User: The target is a DUF559 domain-containing protein, or possibly one domain of it: MKAMLKLDDEVAGCNLTAARLYGLPLPAHLNERSVHVVTPALNASMTRPGVALHRYKELRTSSFFDLPLISVPQLFVELAPILNVAELTTLGEAAIGPWHGEALTSLSSLRREVTDRDRIHDRKTTESALEMMREGVDSPRETWLRLWLINHGFPEPVIHPAIRCSVVPGVLHPDLGYPEKKVAIEYEGDHHRSSDAQFAADNRRLEALNAAGWTVLRVSKKTNMMQFARILKHHLT

The starting binder is a nanobody: QVQLQESGGGLVQPGGSLRLSCAASGSISDIDSMGWYRQPPGKQREWVATISSEGFTNYADSVKGRFAISRDNAKNTVYLQMNDLKPEDTAVYYCNALKDLRFSWGQGTQVTVSS

This is the structural model for those sequences.
């Protein structure tokens, strides 16, 4: 893959290949091993096992760790036909957020790409994802939980609400919350091998939020989400 | 795209009641949630109530205890029962539907609460 991109100056990585090289989140069922490349040369051809050649005359590229890749705004539009709205939203939020230090693009750049193009294969999915995207989201799990709440009739939660707790220095930022009801929601990551120190720190954080009058609900991959919904509704009523 | 048509708006005295209806058209089978929003005169649109496909209901604080959202799946219709109406409830009321994270909106129906 990397060697192929170095051997042919007229191709860049695209599609699933570029998304993986950028470190963008993809659904697990998209595990195809084909190498996707794109060229602005509309008459180009390539017959090579494991390579899918795409052609796009208006191609814009970025150098990402010395690899030629399709620009992130063009990648976002390219992936809409093979992702659903939730998956494209998750990918887009990763691209504009702090997941990799500096953002790969901006929400305004993604919107401009959609506005400037004459034809988009799946305009509805693209526009719906842009409508659902928020800045400052830290992980795919936060995206999933926010969208899950919206899908199940809850008001859209606040992302990283700022909570001042007298028992700890500074401000705490749970993943999501409803400040008017003092309800915080945290996605508990996979801490299968967490240390005793990490466990104690997590408990102190929970106690600090509780002492500030906040109800803290935790969600994990093991959570019964319909039971969580009933508990959340109880606290929001 | 789900098409939505609101009805049931009108003029009512303070303390009165109205029932809004929102009929969904087309082949809707799996709407994830439906809701009501309102736009008071000179203000931005604000959320009122939502009902999920599982029947979870949520309300804005300003309407809790006075408004009730319900759905009739056989008729593909969502209702907003509005009781104890106040002048501040005066607004254009919009129905919306969420399917596959795509919002659809109705054209709105006027509710006026005045003496």
């Amino acid at each position: 893959m990397k060697a192929m991109l170095k051997l042919d100056d007229e191709v860049a990585g695209c599609n699933l290949t570029a998304a993986r090289l950028y470190g963008l989140p993809l659904p697990a069922h998209l595990n195809e091993r084909s190498v996707h490349v794109v060229t602005p040369a509309l008459n180009a051809s390539m017959t090579r096992p494991g390579v899918a050649l795409h052609r796009y005359k208006e191609l814009r590229t970025s150098s990402f760790f010395d690899l030629p890749l399709i620009s992130v705004p063009q990648l976002f539009v390219e992936l809409a036909p093979i992702l659903n709205v939730a998956e494209l939203t998750t990918l887009g939020e990763a691209a504009i957020g702090p997941w990799h230090g500096e953002a790969l693009t901006s929400l305004s750049s993604l919107r401009r790409e959609v506005t400037d193009r004459d034809r988009i294969h799946d305009r509805k999915t693209t526009e719906s994802a842009l409508e659902m995207m928020r800045e400052g989201v830290d992980s795919p799990r936060e995206t999933w939980l926010r969208l899950w709440l919206i899908n199940h009739g809850f008001p859209e939660p606040v992302i990283h609400p700022a909570i001042r707790c007298s028992v700890v220095p500074g401000v705490l930022h749970p993943d999501l919350g409803y400040p008017e009801k003092k309800v915080a929601i945290e996605y508990e990551g996979d801490h299968h091998r967490s240390s005793d120190a990490q466990f104690a720190a997590d408990n102190r954080r929970l106690e600090a939020l509780n002492a500030a009058g906040w109800t803290v609900l935790r969600v994990s991959k093991k959570t019964n989400m319909m039971q969580f919904a009933r508990i959340l509704k109880h606290h929001l009523t | 795209q789900v098409q939505l048509q609101e009805s049931g708006g009108g003029l009512v005295q303070p303390g009165g009641s109205l029932r809004l209806s929102c009929a969904a058209s087309g082949s809707i089978s799996d709407i994830d949630s439906m809701g009501w929003y309102r736009q008071p005169p000179g203000k931005q649109r604000e959320w009122v109530a939502t009902i999920s496909s599982e029947g979870f209901t949520n309300y804005a604080d300003s309407v809790k205890g006075r408004f009730a959202i319900s759905r009739d799946n056989a008729k593909n219709t969502v209702y907003l029962q509005m009781n104890d109406l106040k002048p501040e409830d005066t607004a254009v009321y919009y129905c919306n539907a969420l399917k596959d994270l795509r919002f659809s909106w109705g054209q709105g129906t006027q509710v006026t609460v005045s003496s």

Where do they meet?

Reply: The binder's CDR3 lies against target helices bearing Val85, Met132 and Ile150. Its CDR2 and nearby framework cover the target's Gly153 to Pro155 loop and reach toward Lys233. Numbering is sequential along each chain, with no antibody scheme. Every structure and outcome here is a model's prediction, and none is a laboratory measurement.

User: The first mutant swaps the binder's Ser33 to Arg and Leu98 to Tyr. What happens?

Reply: Predicted affinity is much lower. Ser33 only grazes the target, while Leu98 rests against its Ile150. Both replacements are bulkier and might crowd that area, but the model cannot place the mutant reliably.

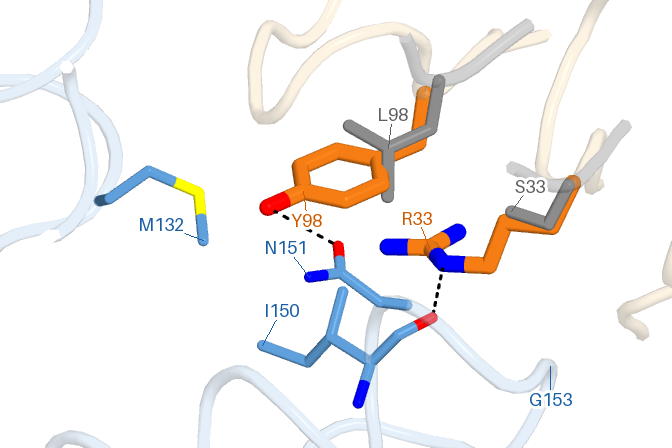
Leu98 to Tyr and Ser33 to Arg near Ile150, Asn151 and Gly153, with old side chains gray, new ones orange and target residues blue. Here and below, any dashes link polar atoms that lie close in one sampled model; some don't hold up in repeat predictions, and the text doesn't count them.

User: What about Asn58 to Ile with Leu101 to Ser?

Reply: This mutant is far less likely to bind, by the model, and its position is uncertain. Asn58 hydrogen-bonds to the target's Gly153 backbone, which an Ile side chain cannot do. Leu101 nestles among the target's Val85, Ala86, Met132, Leu147 and Asn151, a mostly oily pocket that Ser would probably leave underfilled.

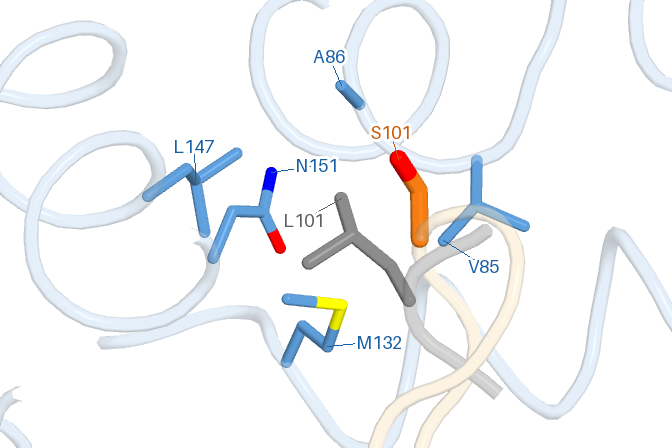
Leu101 to Ser amid the target's Val85, Ala86, Met132, Leu147 and Asn151.

User: And Glu54 to Asp with Phe56 to His?

Reply: Expect a much weaker binder. Both original residues touch the target's Met226, and Phe56 also meets Ala229 and Arg230. Asp is shorter and His more polar, but with no dependable structure the cause stays open.

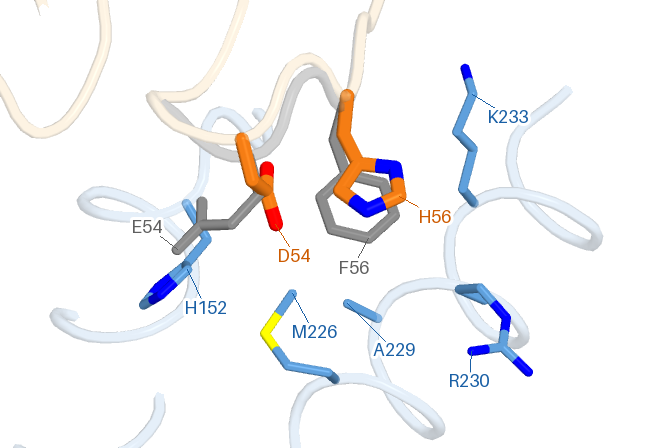
Phe56 to His and Glu54 to Asp, overlaid on the earlier pose near the target's Met226, Ala229 and Arg230.

User: How do Thr50 to Val and Thr57 to Ile fare?

Reply: They are predicted to diminish binding sharply, leaving no clear docking. Thr50 sits against the target's Gly153, and Thr57 bonds to its Lys233 through the backbone. Each swap removes a hydroxyl, so lost polarity may matter.

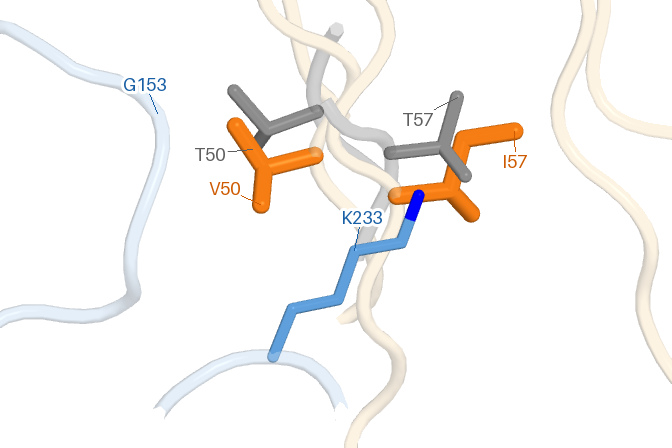
Thr50 to Val and Thr57 to Ile beside the target's Gly153 and Lys233.

User: Next is Asp32 to Leu with Phe56 to Ser.

Reply: That pair is far inferior by the score. Asp32 just brushes the target's Asn151, and Ser lacks the ring that lies along its Met226, Ala229 and Arg230. The model finds no convincing arrangement, and neither swap can be singled out.

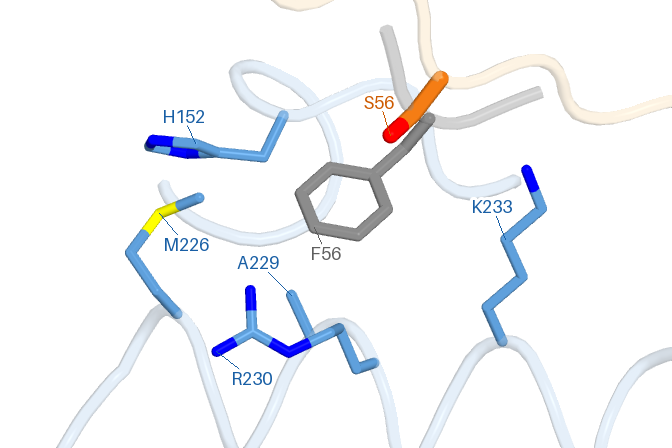
Phe56 to Ser near the target's Met226, Ala229 and Arg230.

User: What do Glu54 to Val and Thr57 to Gln do?

Reply: Predicted affinity is lower. Val54 still touches the target's Met226, and Gln57 keeps the backbone bond to its Lys233, so the contacts don't explain the drop.

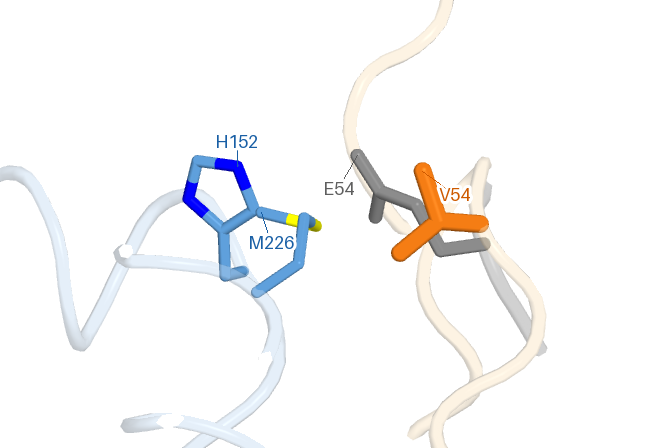
Glu54 to Val beside the target's His152 and Met226.

User: Suppose Asn58 goes to Val and Leu101 to Trp?

Reply: The mutant is expected to be a far weaker binder, with no trustworthy placement. Val gives up Asn58's bond to the target's Gly153 and offers little surface in exchange. Trp is hydrophobic but may be too large for Leu101's pocket.

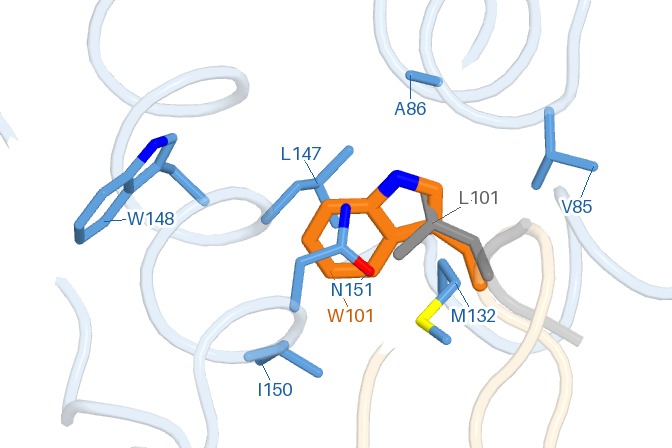
Leu101 to Trp, overlaid on the earlier pose among the target's Val85, Met132, Leu147 and Trp148.

User: And Asp100 to Asn with Phe103 to Thr?

Reply: By the model, binding becomes much less likely, and the complex is poorly defined. Asp100 hardly reaches the target's Val85, while Phe103 leans on its Met132. Polar Thr may suit that oily neighbor poorly, though the lost charge could also count.

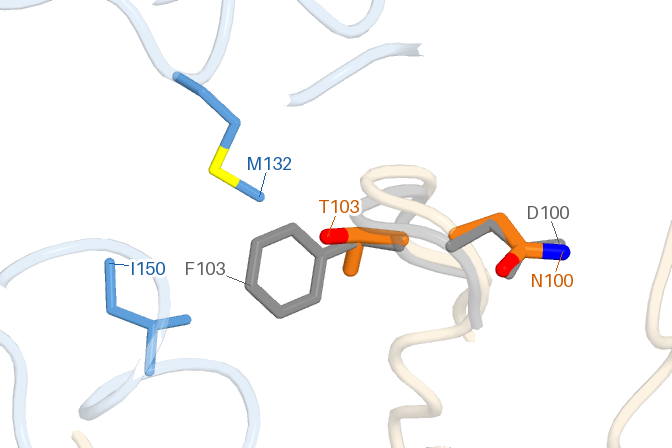
Phe103 to Thr and Asp100 to Asn, overlaid on the earlier pose near the target's Met132 and Ile150.

User: What comes of Thr50 to Gln and Asn58 to Tyr?

Reply: They are predicted to boost binding, and both carry forward into the best design so far. Where Thr50 simply touches the target's Gly153, the longer Gln hydrogen-bonds to the backbone of Gly153 and Phe154. Tyr58 gives up Asn's bond to Gly153 but spreads beyond the target's Phe154 and Pro155 to Leu236 and Thr237. Plausibly, Gln takes over the polar job while the ring covers hydrophobic surface, though neither is tested alone.

The neighbors shift too. The binder's Glu54 leaves Met226 for a salt bridge with the target's Lys233, which Phe56 now also touches. The binder's Asp61 gains a backbone bond to the target's Glu180, while Ser52 loses the target's His152.

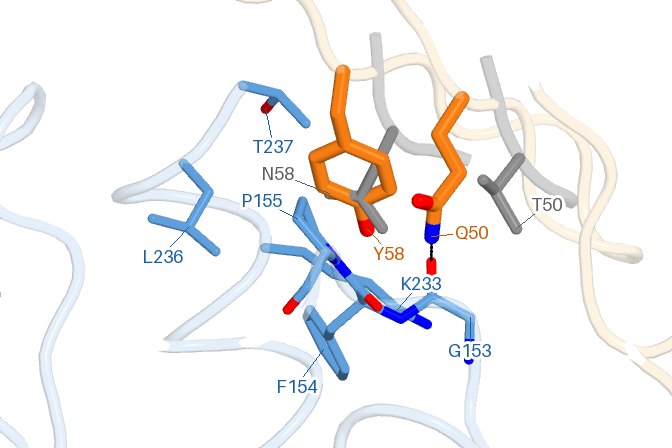
Asn58 to Tyr and Thr50 to Gln against the target's Gly153, Phe154, Pro155, Leu236 and Thr237.

User: On that design, what about Asp32 to Tyr and Thr57 to Leu?

Reply: Predicted affinity is far lower, and the binder has no settled position. Asp32 only skims the target's Asn151 and Gly153, as Thr57 now does its Thr237. Such faint contacts leave the result unexplained.

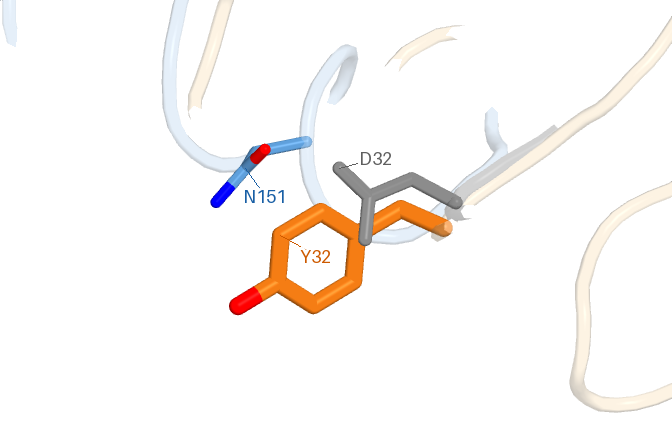
Asp32 to Tyr beside the target's Asn151.

User: How about Leu98 to Trp with Leu101 to Phe?

Reply: By the score, this mutant is greatly inferior to the best design so far. The leucines fit against the target's Ile150 and its pocket around Leu147. Rigid rings may overfill those spaces, although no reliable structure confirms it.

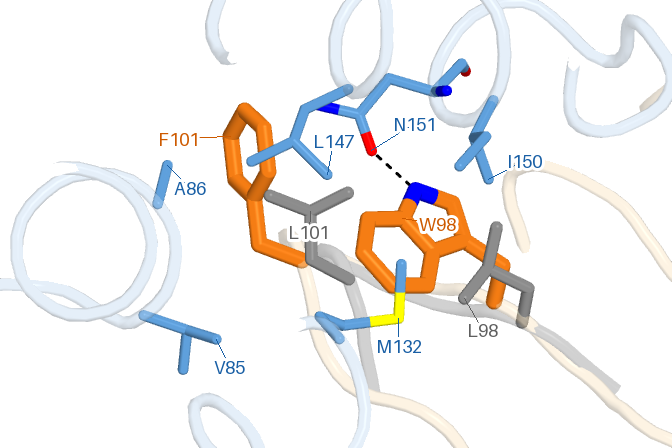
Leu101 to Phe and Leu98 to Trp near the target's Val85, Met132, Leu147 and Ile150.

User: And Ser52 to Ile with Arg102 to Lys?

Reply: A much weaker binder is expected, with uncertain docking. Ser52 scarcely meets the target's Gly153. Arg102 lies along the target's Val85 and Lys124, hydrogen-bonding to the Lys124 backbone and Thr125. Lys keeps the charge but lacks Arg's broad, forked tip, which those bonds may need.

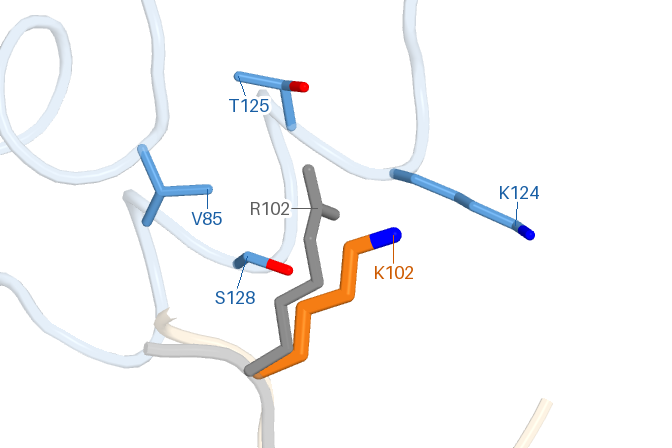
Arg102 to Lys, overlaid on the earlier pose near the target's Val85, Lys124 and Thr125.

User: What if Asp100 goes to Asn and Arg102 to Gln?

Reply: The mutant is less likely to bind, by the model. Position 100 remains at the fringe. Gln102 bonds to the target's Lys124 and touches its Ser128 but loses Val85 and Thr125, perhaps because it is shorter than Arg.

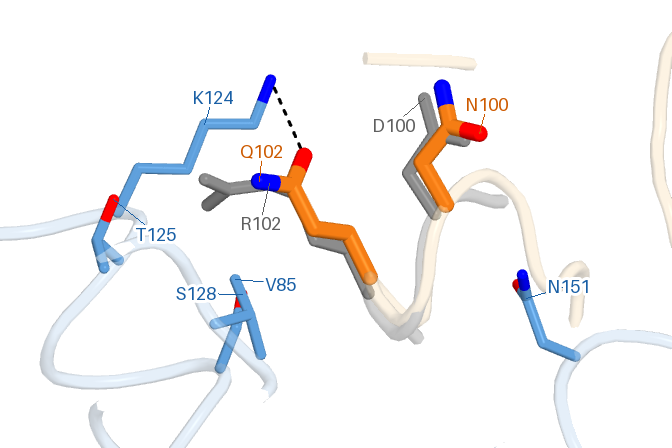
Arg102 to Gln and Asp100 to Asn near the target's Val85, Lys124, Thr125, Ser128 and Asn151.

User: Next, Tyr58 to Ile with Leu98 to Phe?

Reply: These swaps are predicted to diminish binding greatly. Ile58 keeps the target's Phe154, Pro155 and Leu236 but misses Thr237. Phe98 adds the target's Met132 and Asn151, just the partners that the binder's Leu101 loses, and Arg102 no longer rests against the target's Lys124. The ring may be displacing its neighbors, so new contacts can come at a price.

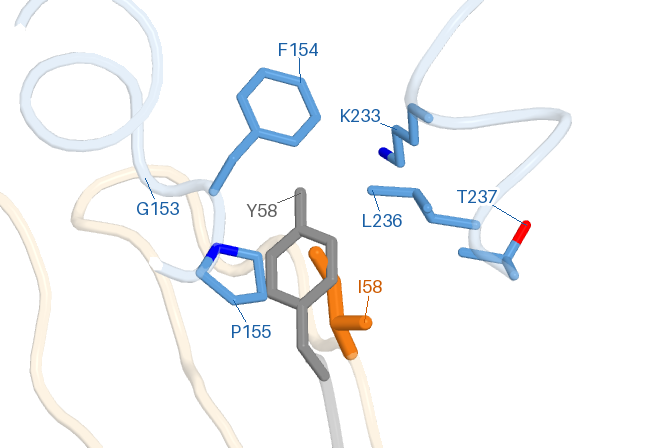
Tyr58 to Ile near the target's Phe154, Pro155, Leu236 and Thr237.

User: And Phe56 to Val with Phe103 to Val?

Reply: Predicted affinity is higher, so both swaps join the best design so far. Position 56 leaves the target's Lys233 and only grazes Thr237. Position 103 keeps the target's Glu131 but loses Met132, and Arg102 has less contact with Lys124. These losses don't explain the gain, but neither ring appears essential in this design.

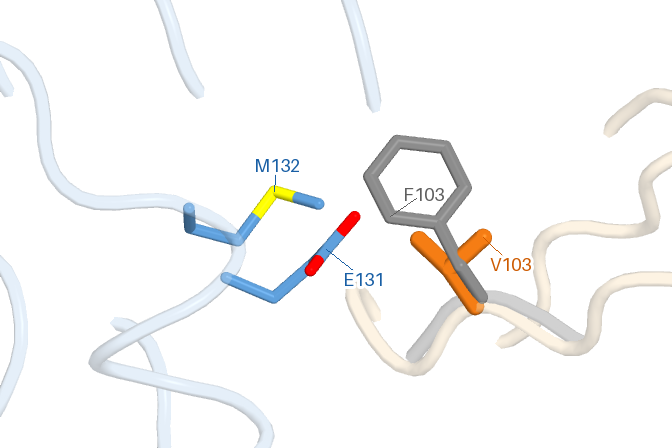
Phe103 to Val beside the target's Glu131 and Met132.

User: What about Leu101 to His with Arg102 to Trp?

Reply: The model rates binding far less likely and cannot place the binder with confidence. His brings a polar ring to Leu101's oily pocket, and Trp probably cannot reproduce Arg102's bonds to the target's Lys124 and Thr125.

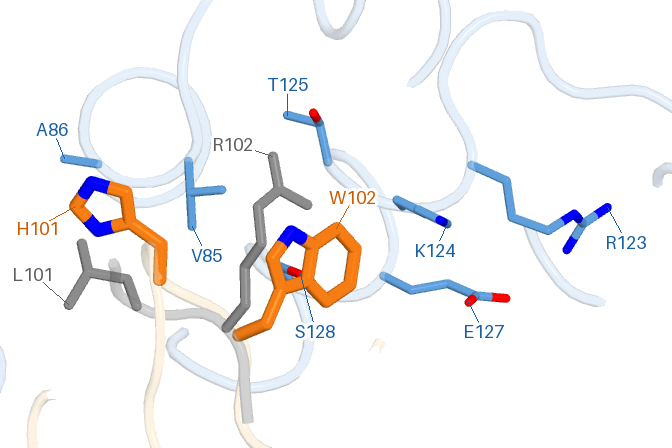
Leu101 to His and Arg102 to Trp, overlaid on the earlier pose near the target's Val85, Ala86, Lys124 and Thr125.

User: Which design is best overall?

Reply: The one with Gln50, Val56, Tyr58 and Val103. Its predicted affinity is far higher than the starting binder's, and the model is confident of its interface.

Its sequence is: QVQLQESGGGLVQPGGSLRLSCAASGSISDIDSMGWYRQPPGKQREWVAQISSEGVTYYADSVKGRFAISRDNAKNTVYLQMNDLKPEDTAVYYCNALKDLRVSWGQGTQVTVSS

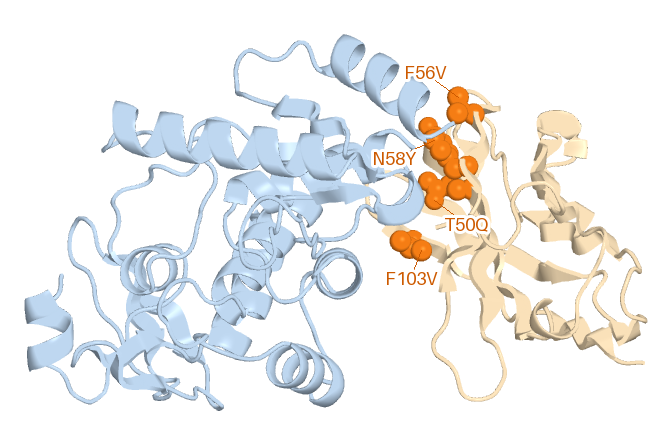
The final complex, with the target pale blue, the binder pale orange and side chains changed from the start as orange spheres.

User: So what does this target want from a binder?

Reply: In CDR3, the predictions favor Leu101 in the pocket around the target's Val85, Met132 and Leu147, Leu98 against its Ile150, and Arg102 bonding to its Lys124 and Thr125. In CDR2, they favor a long hydrogen-bond donor, Gln50, for the target's loop backbone, with an aromatic Tyr58 spanning from Phe154 and Pro155 to Leu236 and Thr237.

Around these, the binder's Glu54 and Asp61 pair with the target's Lys233 and Lys181, while framework Trp47 and Trp105 meet its Pro155 and Glu131. Compact, nonpolar Val suits positions 56 and 103 when introduced together.

The predictions argue against rings at 98 or 101, polar residues at 101, Ile or Val at 58, and replacing Arg102. Every mutant carries paired swaps, so these are patterns across pairs, and any single swap's effect remains an inference.